The target was a bacterial four-helix bundle protein. Its binding site was a mostly helical surface where several arginines lay among aromatic, aliphatic and small polar side chains.

Target sequence: MRILNDTITTKERWAKMPLVEQMANIGSEISRASHWRIKNNVEYSNNAVNRALELITFTIDSISVKLHLKKLTRVREAINDYFYGSNKFSSSDVLWQKYFDHFNYAARLMQTKI

The binder was a nanobody (VHH), which started from this sequence: EVQLVESGGGVVQPGRSLRLSCAASGFTMSLYAMSWVRQAPGKGLEWIGDIYPDGYTFYNPSLKSLVTISRDDSTNTLYLQMNSLRAEDTAIYYCAKGGDNGPYYRDLWGKGTLVTVSS

Modelled complex:
Amino acid sequence: MRILNDTITTKERWAKMPLVEQMANIGSEISRASHWRIKNNVEYSNNAVNRALELITFTIDSISVKLHLKKLTRVREAINDYFYGSNKFSSSDVLWQKYFDHFNYAARLMQTKI
Amino acid sequence: EVQLVESGGGVVQPGRSLRLSCAASGFTMSLYAMSWVRQAPGKGLEWIGDIYPDGYTFYNPSLKSLVTISRDDSTNTLYLQMNSLRAEDTAIYYCAKGGDNGPYYRDLWGKGTLVTVSS
């Protein structure tokens, strides 16, 4: 029997994933947030947004490449602006889907080699 | 003892439907996204779809019209409904548990159930 999660924190397990898989998981939360927002389920939408913001913060905290850090910080700011702000960056559900689709495709390719 | 056990596999004729079950034990399934993945003989893993605790589903676009994933969190059971089965659907079908951070990090897998579509 394997003991799960007793020696490694959720944040540490997150950081061990390849960046492309981290971004794919974040993108799934954004897709869920958009879905529930369209259906006027504010609670489910906010839960998904808050989860996406938490996960991207884990990514930011674990990243060592300065250029990636700047880009990820901008993505987090844009997510917060789109769902909770005035949409100063002119985002849309379609643009977020396009942004994350590249990560989703790459993550699927990595997992099919198992 | 944390485990996933798939069932419902077997030999079926082309054109028929089949419902697979995945029984979860040792953890609260309602806290996690769950996935179905299959592996045809000699092929890599093929993602079928994910289902979140809130009921939201993601499907492999090539399979979307043929499959439906559902969950019953009161019985810790995940389901895969497959319709209009063809020979290329012959595979070992696995359920998997998403980790704390989403379905792309799958930290627990079942041993699989074999589905053979044969005349």
């Amino acid at each position: 029997m394997r003991i799960l999660n007793d020696t490694i924190t959720t944040k540490e397990r997150w950081a061990k994933m390849p960046l492309v898989e981290q971004m794919a998981n974040i993108g799934s939360e954004i897709s869920r947030a958009s879905h529930w927002r369209i259906k006027n389920n504010v609670e489910y939408s906010n839960n998904a947004v808050n989860r996406a913001l938490e996960l991207i913060t884990f990514t930011i905290d674990s990243i060592s490449v300065k250029l990636h850090l700047k880009k990820l910080t901008r993505v987090r700011e844009a997510i917060n602006d789109y769902f909770y702000g005035s949409n100063k960056f002119s985002s849309s559900d379609v643009l977020w889907q396009k942004y994350f689709d590249h990560f989703n495709y790459a993550a699927r390719l990595m997992q099919t080699k198992i | 003892e944390v485990q996933l056990v798939e069932s419902g596999g077997g030999v079926v004729q082309p054109g028929r439907s089949l419902r697979l079950s995945c029984a979860a034990s040792g953890f609260t399934m309602s806290l996690y996204a769950m996935s179905w993945v299959r592996q045809a003989p000699g092929k890599g893993l093929e993602w079928i779809g994910d289902i979140y605790p809130d009921g939201y589903t993601f499907y492999n676009p090539s399979l979307k019209s043929l499959v439906t994933i559902s969950r019953d969190d009161s019985t810790n059971t995940l389901y895969l409904q497959m319709n209009s089965l063809r020979a290329e659907d012959t595979a070992i079908y696995y359920c998997a548990k998403g980790g704390d951070n989403g379905p792309y990090y799958r930290d627990l897998w079942g041993k699989g159930t074999l589905v053979t579509v044969s005349s």

Residues were numbered sequentially along each chain, not by an antibody scheme. All structures were predicted, and every verdict on binding was computed from them rather than measured. Each mutant was made from the best design so far and compared with it.

The first mutation, Tyr56Ala, removed a ring in the binder's CDR2 that lay against target Arg32 and His35. It was predicted to be neutral and was not kept. Alanine still touched both residues and also met target Trp36, so the large ring appeared dispensable. Nearby, target Ser28 lost its contact with binder Phe58 and gained a hydrogen bond to binder Tyr52.

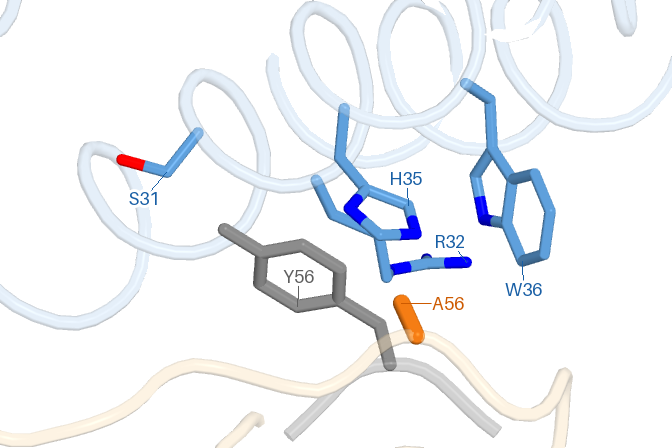
Tyr56Ala is shown with the old side chain in gray, the new one in orange, and target Ser31, Arg32, His35 and Trp36 in blue. Only one of the repeated predictions is pictured each time, with dashes for its possible hydrogen bonds; some don't hold up in repeat predictions, and the text doesn't count them.

Tyr52Lys replaced another CDR2 tyrosine, which rested on target Arg32. The calculation strongly disfavored this mutant and could not place it reliably on the target. A plausible reason was that an aromatic ring can lie flat against an arginine, whereas lysine offers no such face and brings a like charge.

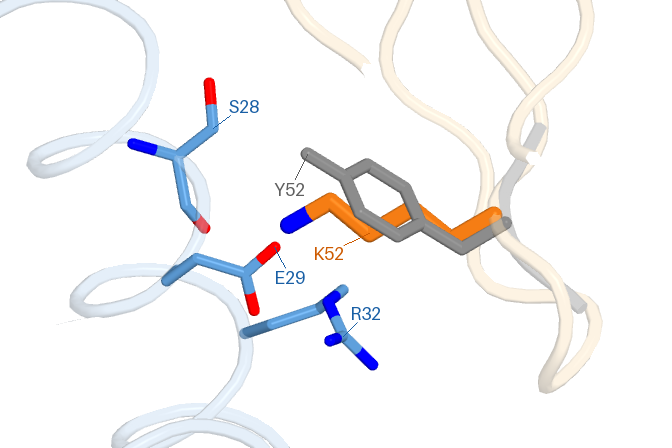
Tyr52Lys is overlaid on the earlier pose, beside target Ser28, Glu29 and Arg32.

Binder Asp54, also in CDR2, formed a salt bridge with target Arg32, hydrogen-bonded to target Trp36, and sat against that tryptophan and target Tyr44. Asp54Asn was predicted to impair binding severely. No dependable pose emerged. Asparagine has nearly the shape of aspartate and can still form hydrogen bonds, which pointed to the negative charge as the feature that mattered.

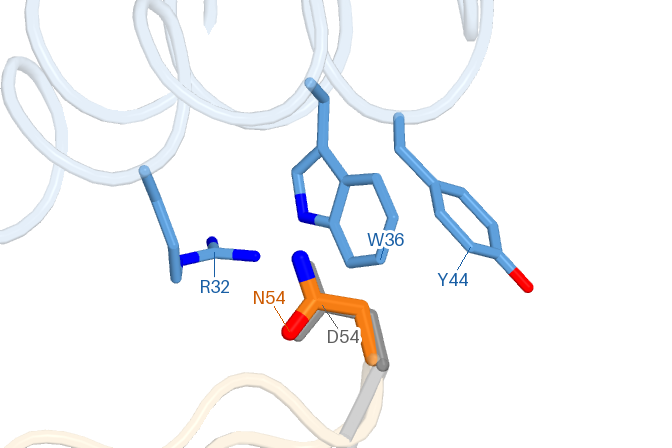
Asp54Asn is laid onto the earlier pose with target Arg32, Trp36 and Tyr44.

Asp54Met put a flexible, nonpolar side chain where the aspartate had met target Arg32, Trp36 and Tyr44. By the model, this mutant was far less likely to bind, and its placement was uncertain. Methionine often suits aromatic neighbors, but here that apparently could not make up for the salt bridge.

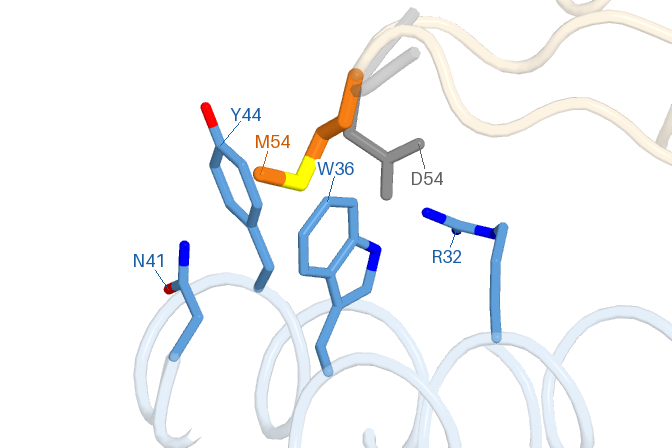
Asp54Met appears on the earlier pose among target Arg32, Trp36, Asn41 and Tyr44.

Asp54Lys reversed the charge of the same binder residue, the partner of target Arg32. The mutation was predicted to be highly deleterious. There was no trustworthy complex to inspect, but lysine would have forfeited the attraction to the arginine and probably added repulsion.

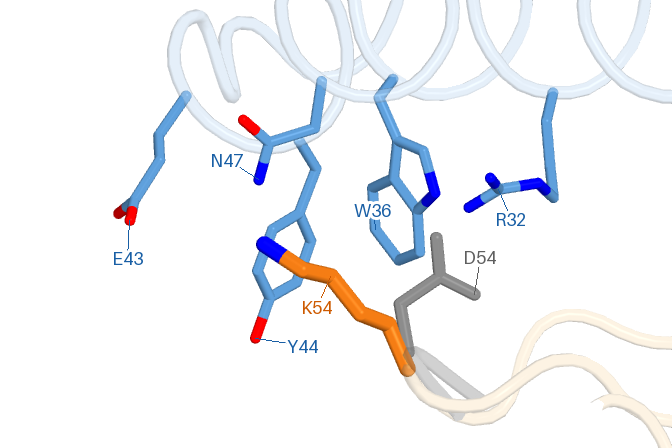
Asp54Lys is superimposed on the earlier pose near target Arg32, Trp36, Glu43 and Tyr44.

In CDR3, Asn101Gly removed a side chain that hydrogen-bonded to the backbone of target Thr10 and leaned on target Trp14 and Leu55. It was predicted to be helpful, and the mutant became the best design so far. Glycine only grazed target Trp14, Asn25, Arg51 and Leu55, so the contacts did not explain the gain. It may have relieved crowding or allowed a backbone conformation that was awkward for asparagine.

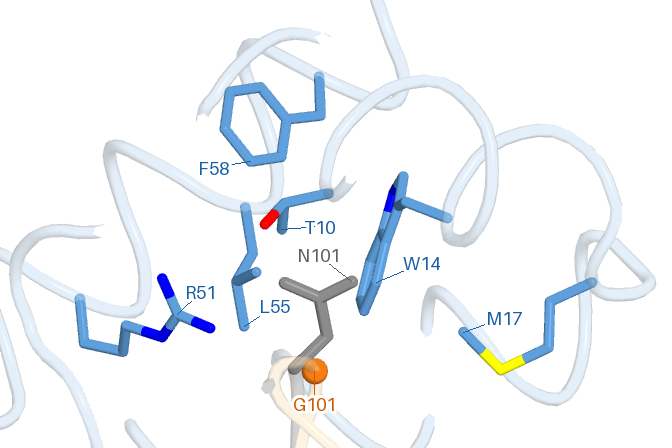
Asn101Gly is shown with target Thr10, Trp14, Arg51 and Leu55.

Arg106Leu changed a CDR3 arginine that hydrogen-bonded to target Gln111 and stood close to target Arg108. The calculation strongly favored it, and it was carried forward with Asn101Gly. Leucine made only glancing contact with target Gln111, so the benefit probably came more from removing repulsion between the arginines than from packing by the new side chain. Elsewhere, binder Tyr52 gained a hydrogen bond to target Ser28, while binder Asp54 and Asp100 settled against target Arg32 and Thr10, respectively.

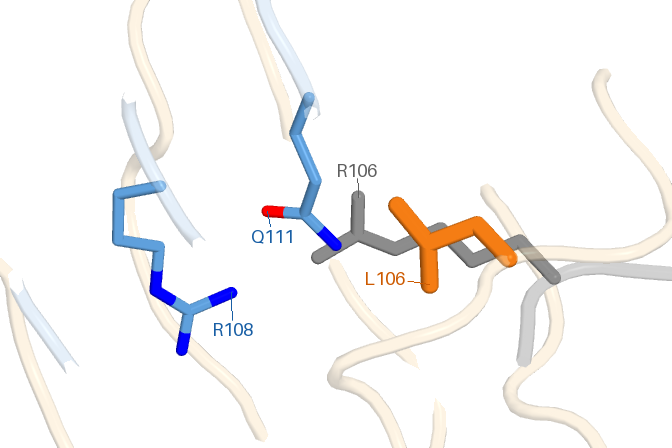
Arg106Leu is drawn next to target Arg108 and Gln111.

Tyr56Arg introduced a positive charge where the binder's tyrosine now touched target Arg32, His35 and Trp36. It was predicted to be very harmful. The nanobody shifted its pose, and the new arginine met target Gln97 and formed a salt bridge with target Asp101. Target Arg32 lost both its packing with binder Tyr52 and its salt bridge with binder Asp54. Since alanine had been tolerated here, the likely cause was a long, positive side chain beside target Arg32 rather than the missing ring.

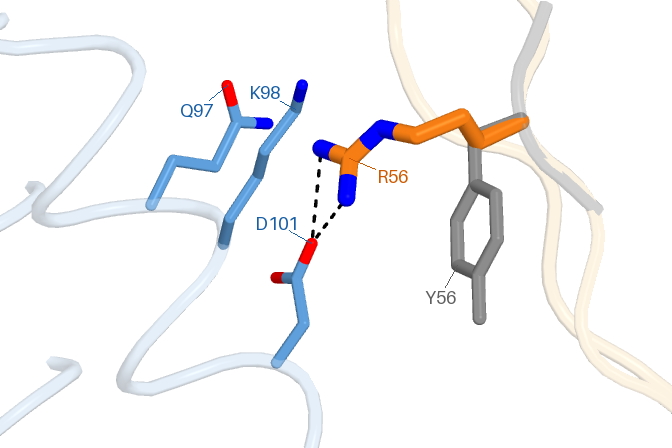
Tyr56Arg is shown with the old binder laid onto the new pose, near target Gln97, Lys98 and Asp101.

Binder Tyr104, in CDR3, lay among target Ala24, Asn25, Asn104, Ala107 and Arg108, with a backbone hydrogen bond to target Asn25. Removing its hydroxyl through Tyr104Phe was predicted to be harmless, though with no advantage the tyrosine stayed. Phenylalanine preserved all of these contacts and also touched target Ser28, suggesting that the ring and backbone did the work.

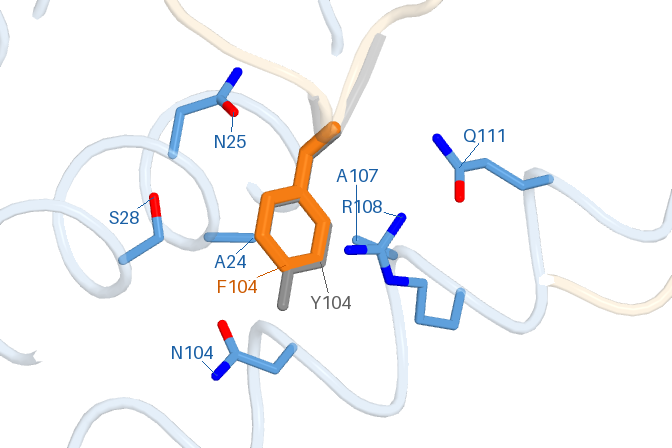
Tyr104Phe is shown amid target Ala24, Asn25, Ser28, Asn104, Ala107 and Arg108.

Tyr52Thr shortened the binder residue that hydrogen-bonded to target Ser28 and rested on target Arg32. The model rated this mutant much less likely to bind. Threonine still reached the arginine and touched target Met1, but the bond to the serine was gone, as was the contact between binder Tyr56 and target Trp36. With an uncharged replacement faring badly as lysine had, loss of the large tyrosine side chain seemed the common cause.

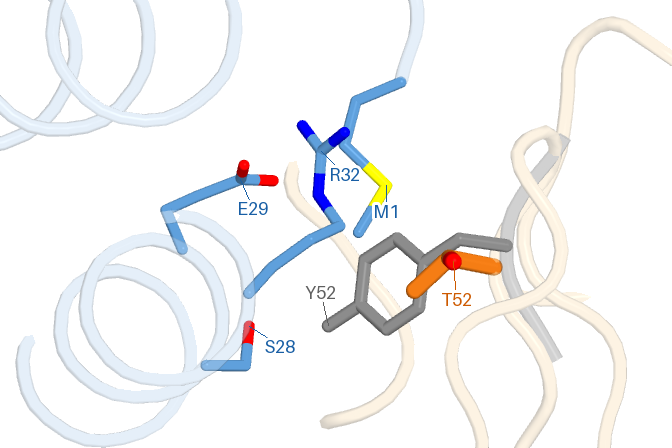
Tyr52Thr is pictured with target Met1, Ser28, Glu29 and Arg32.

Asp54Asn was then made in the design carrying Gly101 and Leu106, where the aspartate still engaged target Arg32, Trp36 and Tyr44. It was again heavily disfavored by the calculation, which found no convincing arrangement of the two proteins. The gains in CDR3 had evidently not made the CDR2 salt bridge expendable.

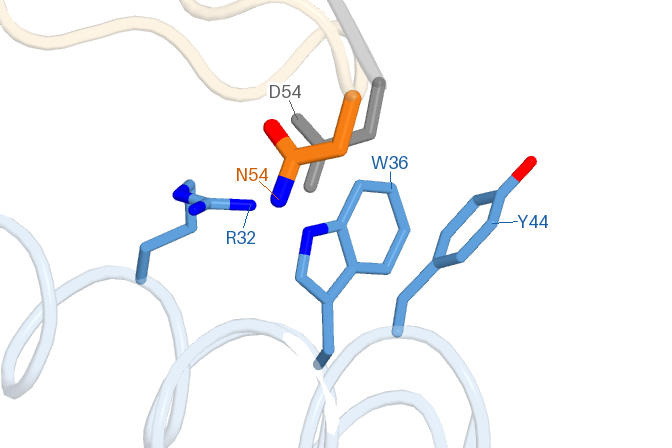
Asp54Asn is set on the pose of its parent design, beside target Arg32, Trp36 and Tyr44.

Tyr104Arg exchanged the ring lodged among target Ala24, Asn25, Asn104, Ala107 and Arg108 for a charged chain. This was predicted to impair binding greatly. Arginine kept the backbone bond to target Asn25 and added a hydrogen bond to target Ser28, but it lost touch with target Asn104 and Ala107 and brought its charge close to target Arg108. Hydrogen bonds from binder Tyr52 to target Ser28 and from binder Pro103 to target Gln111 also disappeared. Given the tolerance for phenylalanine, the position seemed to need an uncharged ring.

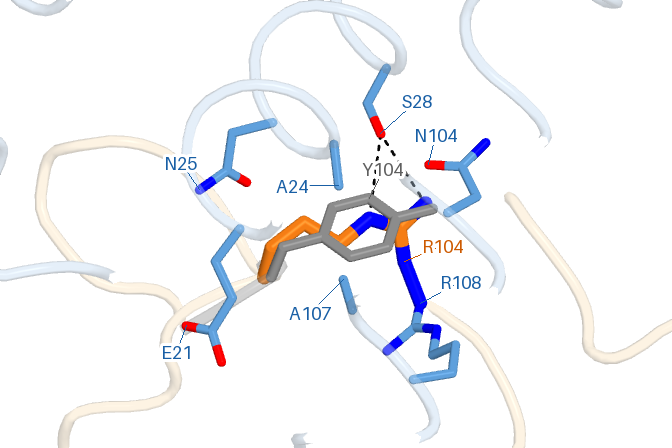
Tyr104Arg is drawn with target Ala24, Asn25, Ser28, Asn104, Ala107 and Arg108.

Asp54Ile placed a branched hydrocarbon at the binder position facing target Arg32, Trp36 and Tyr44. The change was predicted to be severely deleterious, and the pose was left unresolved. Isoleucine could supply neither the salt bridge nor the side-chain hydrogen bond, which probably accounted for the result.

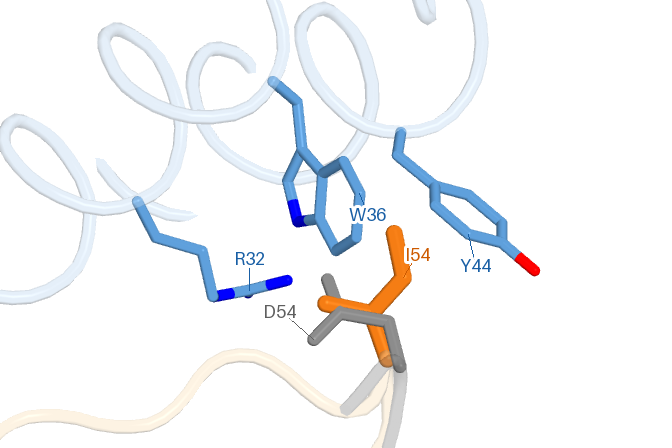
Asp54Ile is overlaid on the earlier pose, facing target Arg32, Trp36 and Tyr44.

Pro103Ala altered a CDR3 residue whose backbone hydrogen-bonded to target Gln111. It was predicted to be beneficial and joined Asn101Gly and Arg106Leu in the best design so far. Alanine kept that bond and made another through its backbone to target Asn25. Unlike proline, alanine has a backbone NH and no constraining ring, and either difference might have allowed this. Packing also changed elsewhere: binder Tyr52 gained it with target Ser28 and binder Phe58 with target Arg32, while binder Asp54, Tyr56 and Asp100 each lost some.

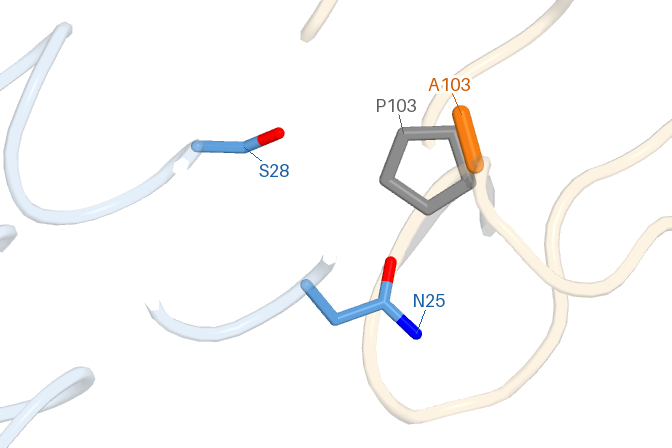
Pro103Ala is shown beside target Asn25 and Ser28.

Tyr52Arg replaced the binder ring that now lay against both Ser28 and Arg32 of the target. By the model, the mutant was far less likely to bind, and no reliable contacts could be read from it. Arginine is large and has a flat end, so size alone seemed insufficient here, at least with a positive charge facing target Arg32.

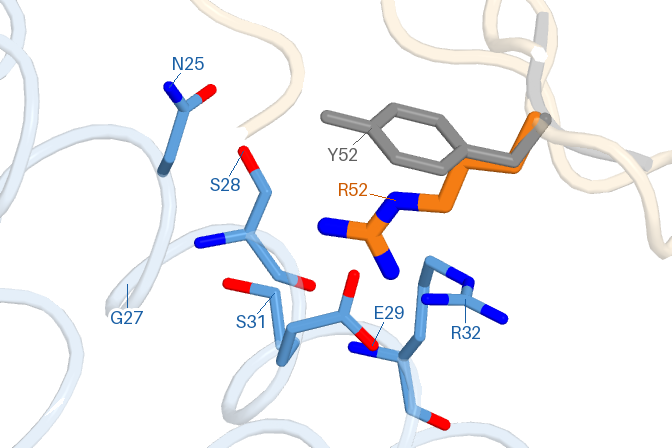
Tyr52Arg is laid onto the earlier pose near target Asn25, Ser28, Glu29 and Arg32.

Tyr52Lys was made in this same background, removing the tyrosine from its seat on target Ser28 and Arg32. As in the starting design, it was predicted to be very harmful and yielded no credible pose. Target Glu29 was nearby, but any attraction to it apparently did not offset the loss of the ring.

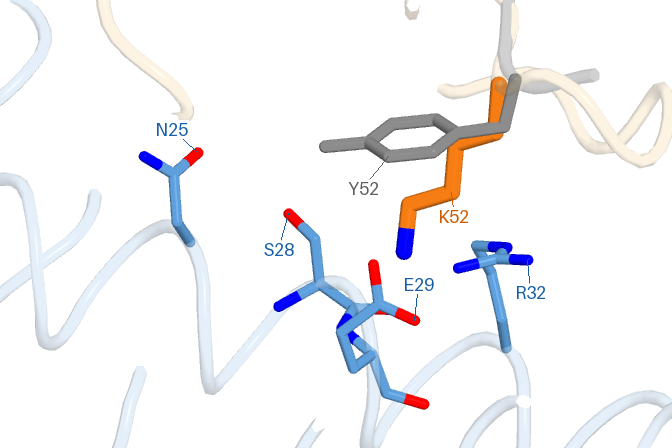
Tyr52Lys appears on the earlier pose with target Asn25, Ser28, Glu29 and Arg32.

Tyr105Phe took the hydroxyl off a CDR3 tyrosine that leaned on target Met17, a loop residue. The calculation neither favored nor disfavored it, and tyrosine was retained. Phenylalanine made the same contact, consistent with a pairing of ring and methionine that had little use for the hydroxyl.

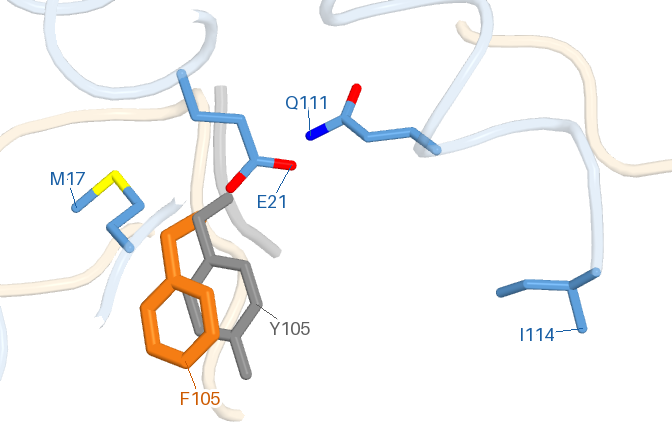
Tyr105Phe is pictured with target Met17, Glu21, Gln111 and Ile114.

Asp54Leu substituted a nonpolar side chain of similar shape for the aspartate that bonded to target Arg32 and Trp36 and touched target Tyr44. It was predicted to impair binding sharply, and the model could not position the nanobody with confidence. Like the other replacements at this position, leucine lacked the carboxylate, the simplest explanation for all of them.

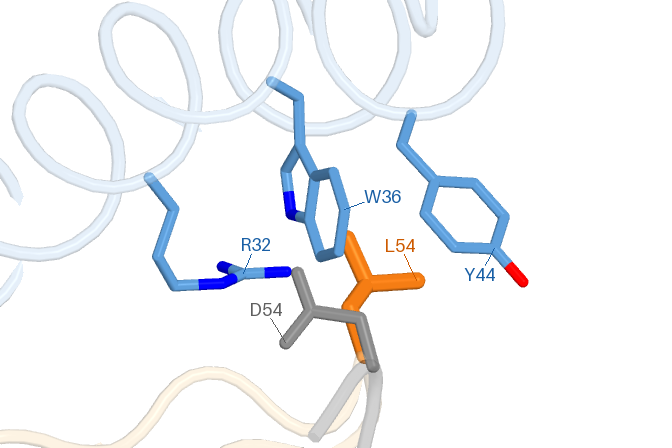
Asp54Leu is superimposed on the earlier pose beside target Arg32, Trp36 and Tyr44.

The best design overall carried Asn101Gly, Pro103Ala and Arg106Leu, all in CDR3. By the model it was far more likely to bind than the starting design, and its interface was predicted with confidence.

Final sequence: EVQLVESGGGVVQPGRSLRLSCAASGFTMSLYAMSWVRQAPGKGLEWIGDIYPDGYTFYNPSLKSLVTISRDDSTNTLYLQMNSLRAEDTAIYYCAKGGDGGAYYLDLWGKGTLVTVSS

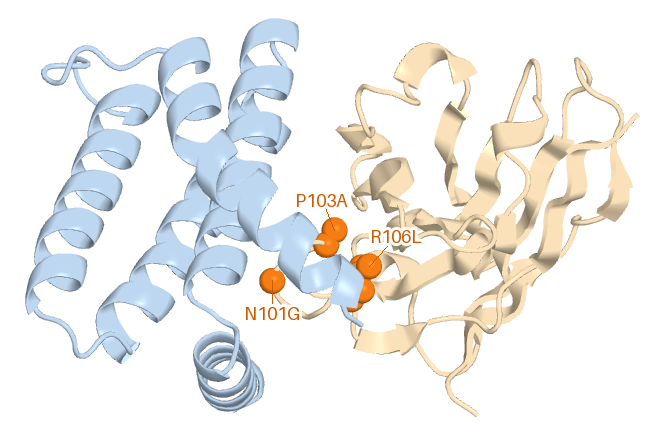
The whole final complex is shown with the target in pale blue, the binder in pale orange, and the side chains that differ from the start as orange spheres.

Taken together, the predictions favored a binder that met target Arg32 with both a negative charge and an aromatic ring, supplied by Asp54 and Tyr52 of CDR2. Neither tolerated any replacement tried. In CDR3 they favored an uncharged ring at position 104, against target Ala24, Asn25 and Ala107. Tyrosine and phenylalanine served about equally there and at position 105, and binder position 56 accepted alanine. The model also preferred glycine at binder position 101, alanine at 103, where the backbone bonded to target Asn25 and Gln111, and an uncharged leucine at 106. The final interface included salt bridges from binder Asp50 to target Arg108 and from binder Asp100 to target Arg13, along with packing by binder Leu45, Trp47 and Phe58, although no mutant tested these residues. By these predictions, the changes to avoid were loss of the carboxylate at binder position 54, loss of the ring at 52 or 104, and positive charge at 52, 54, 56, 104 or 106, where it would face target Arg32 or Arg108.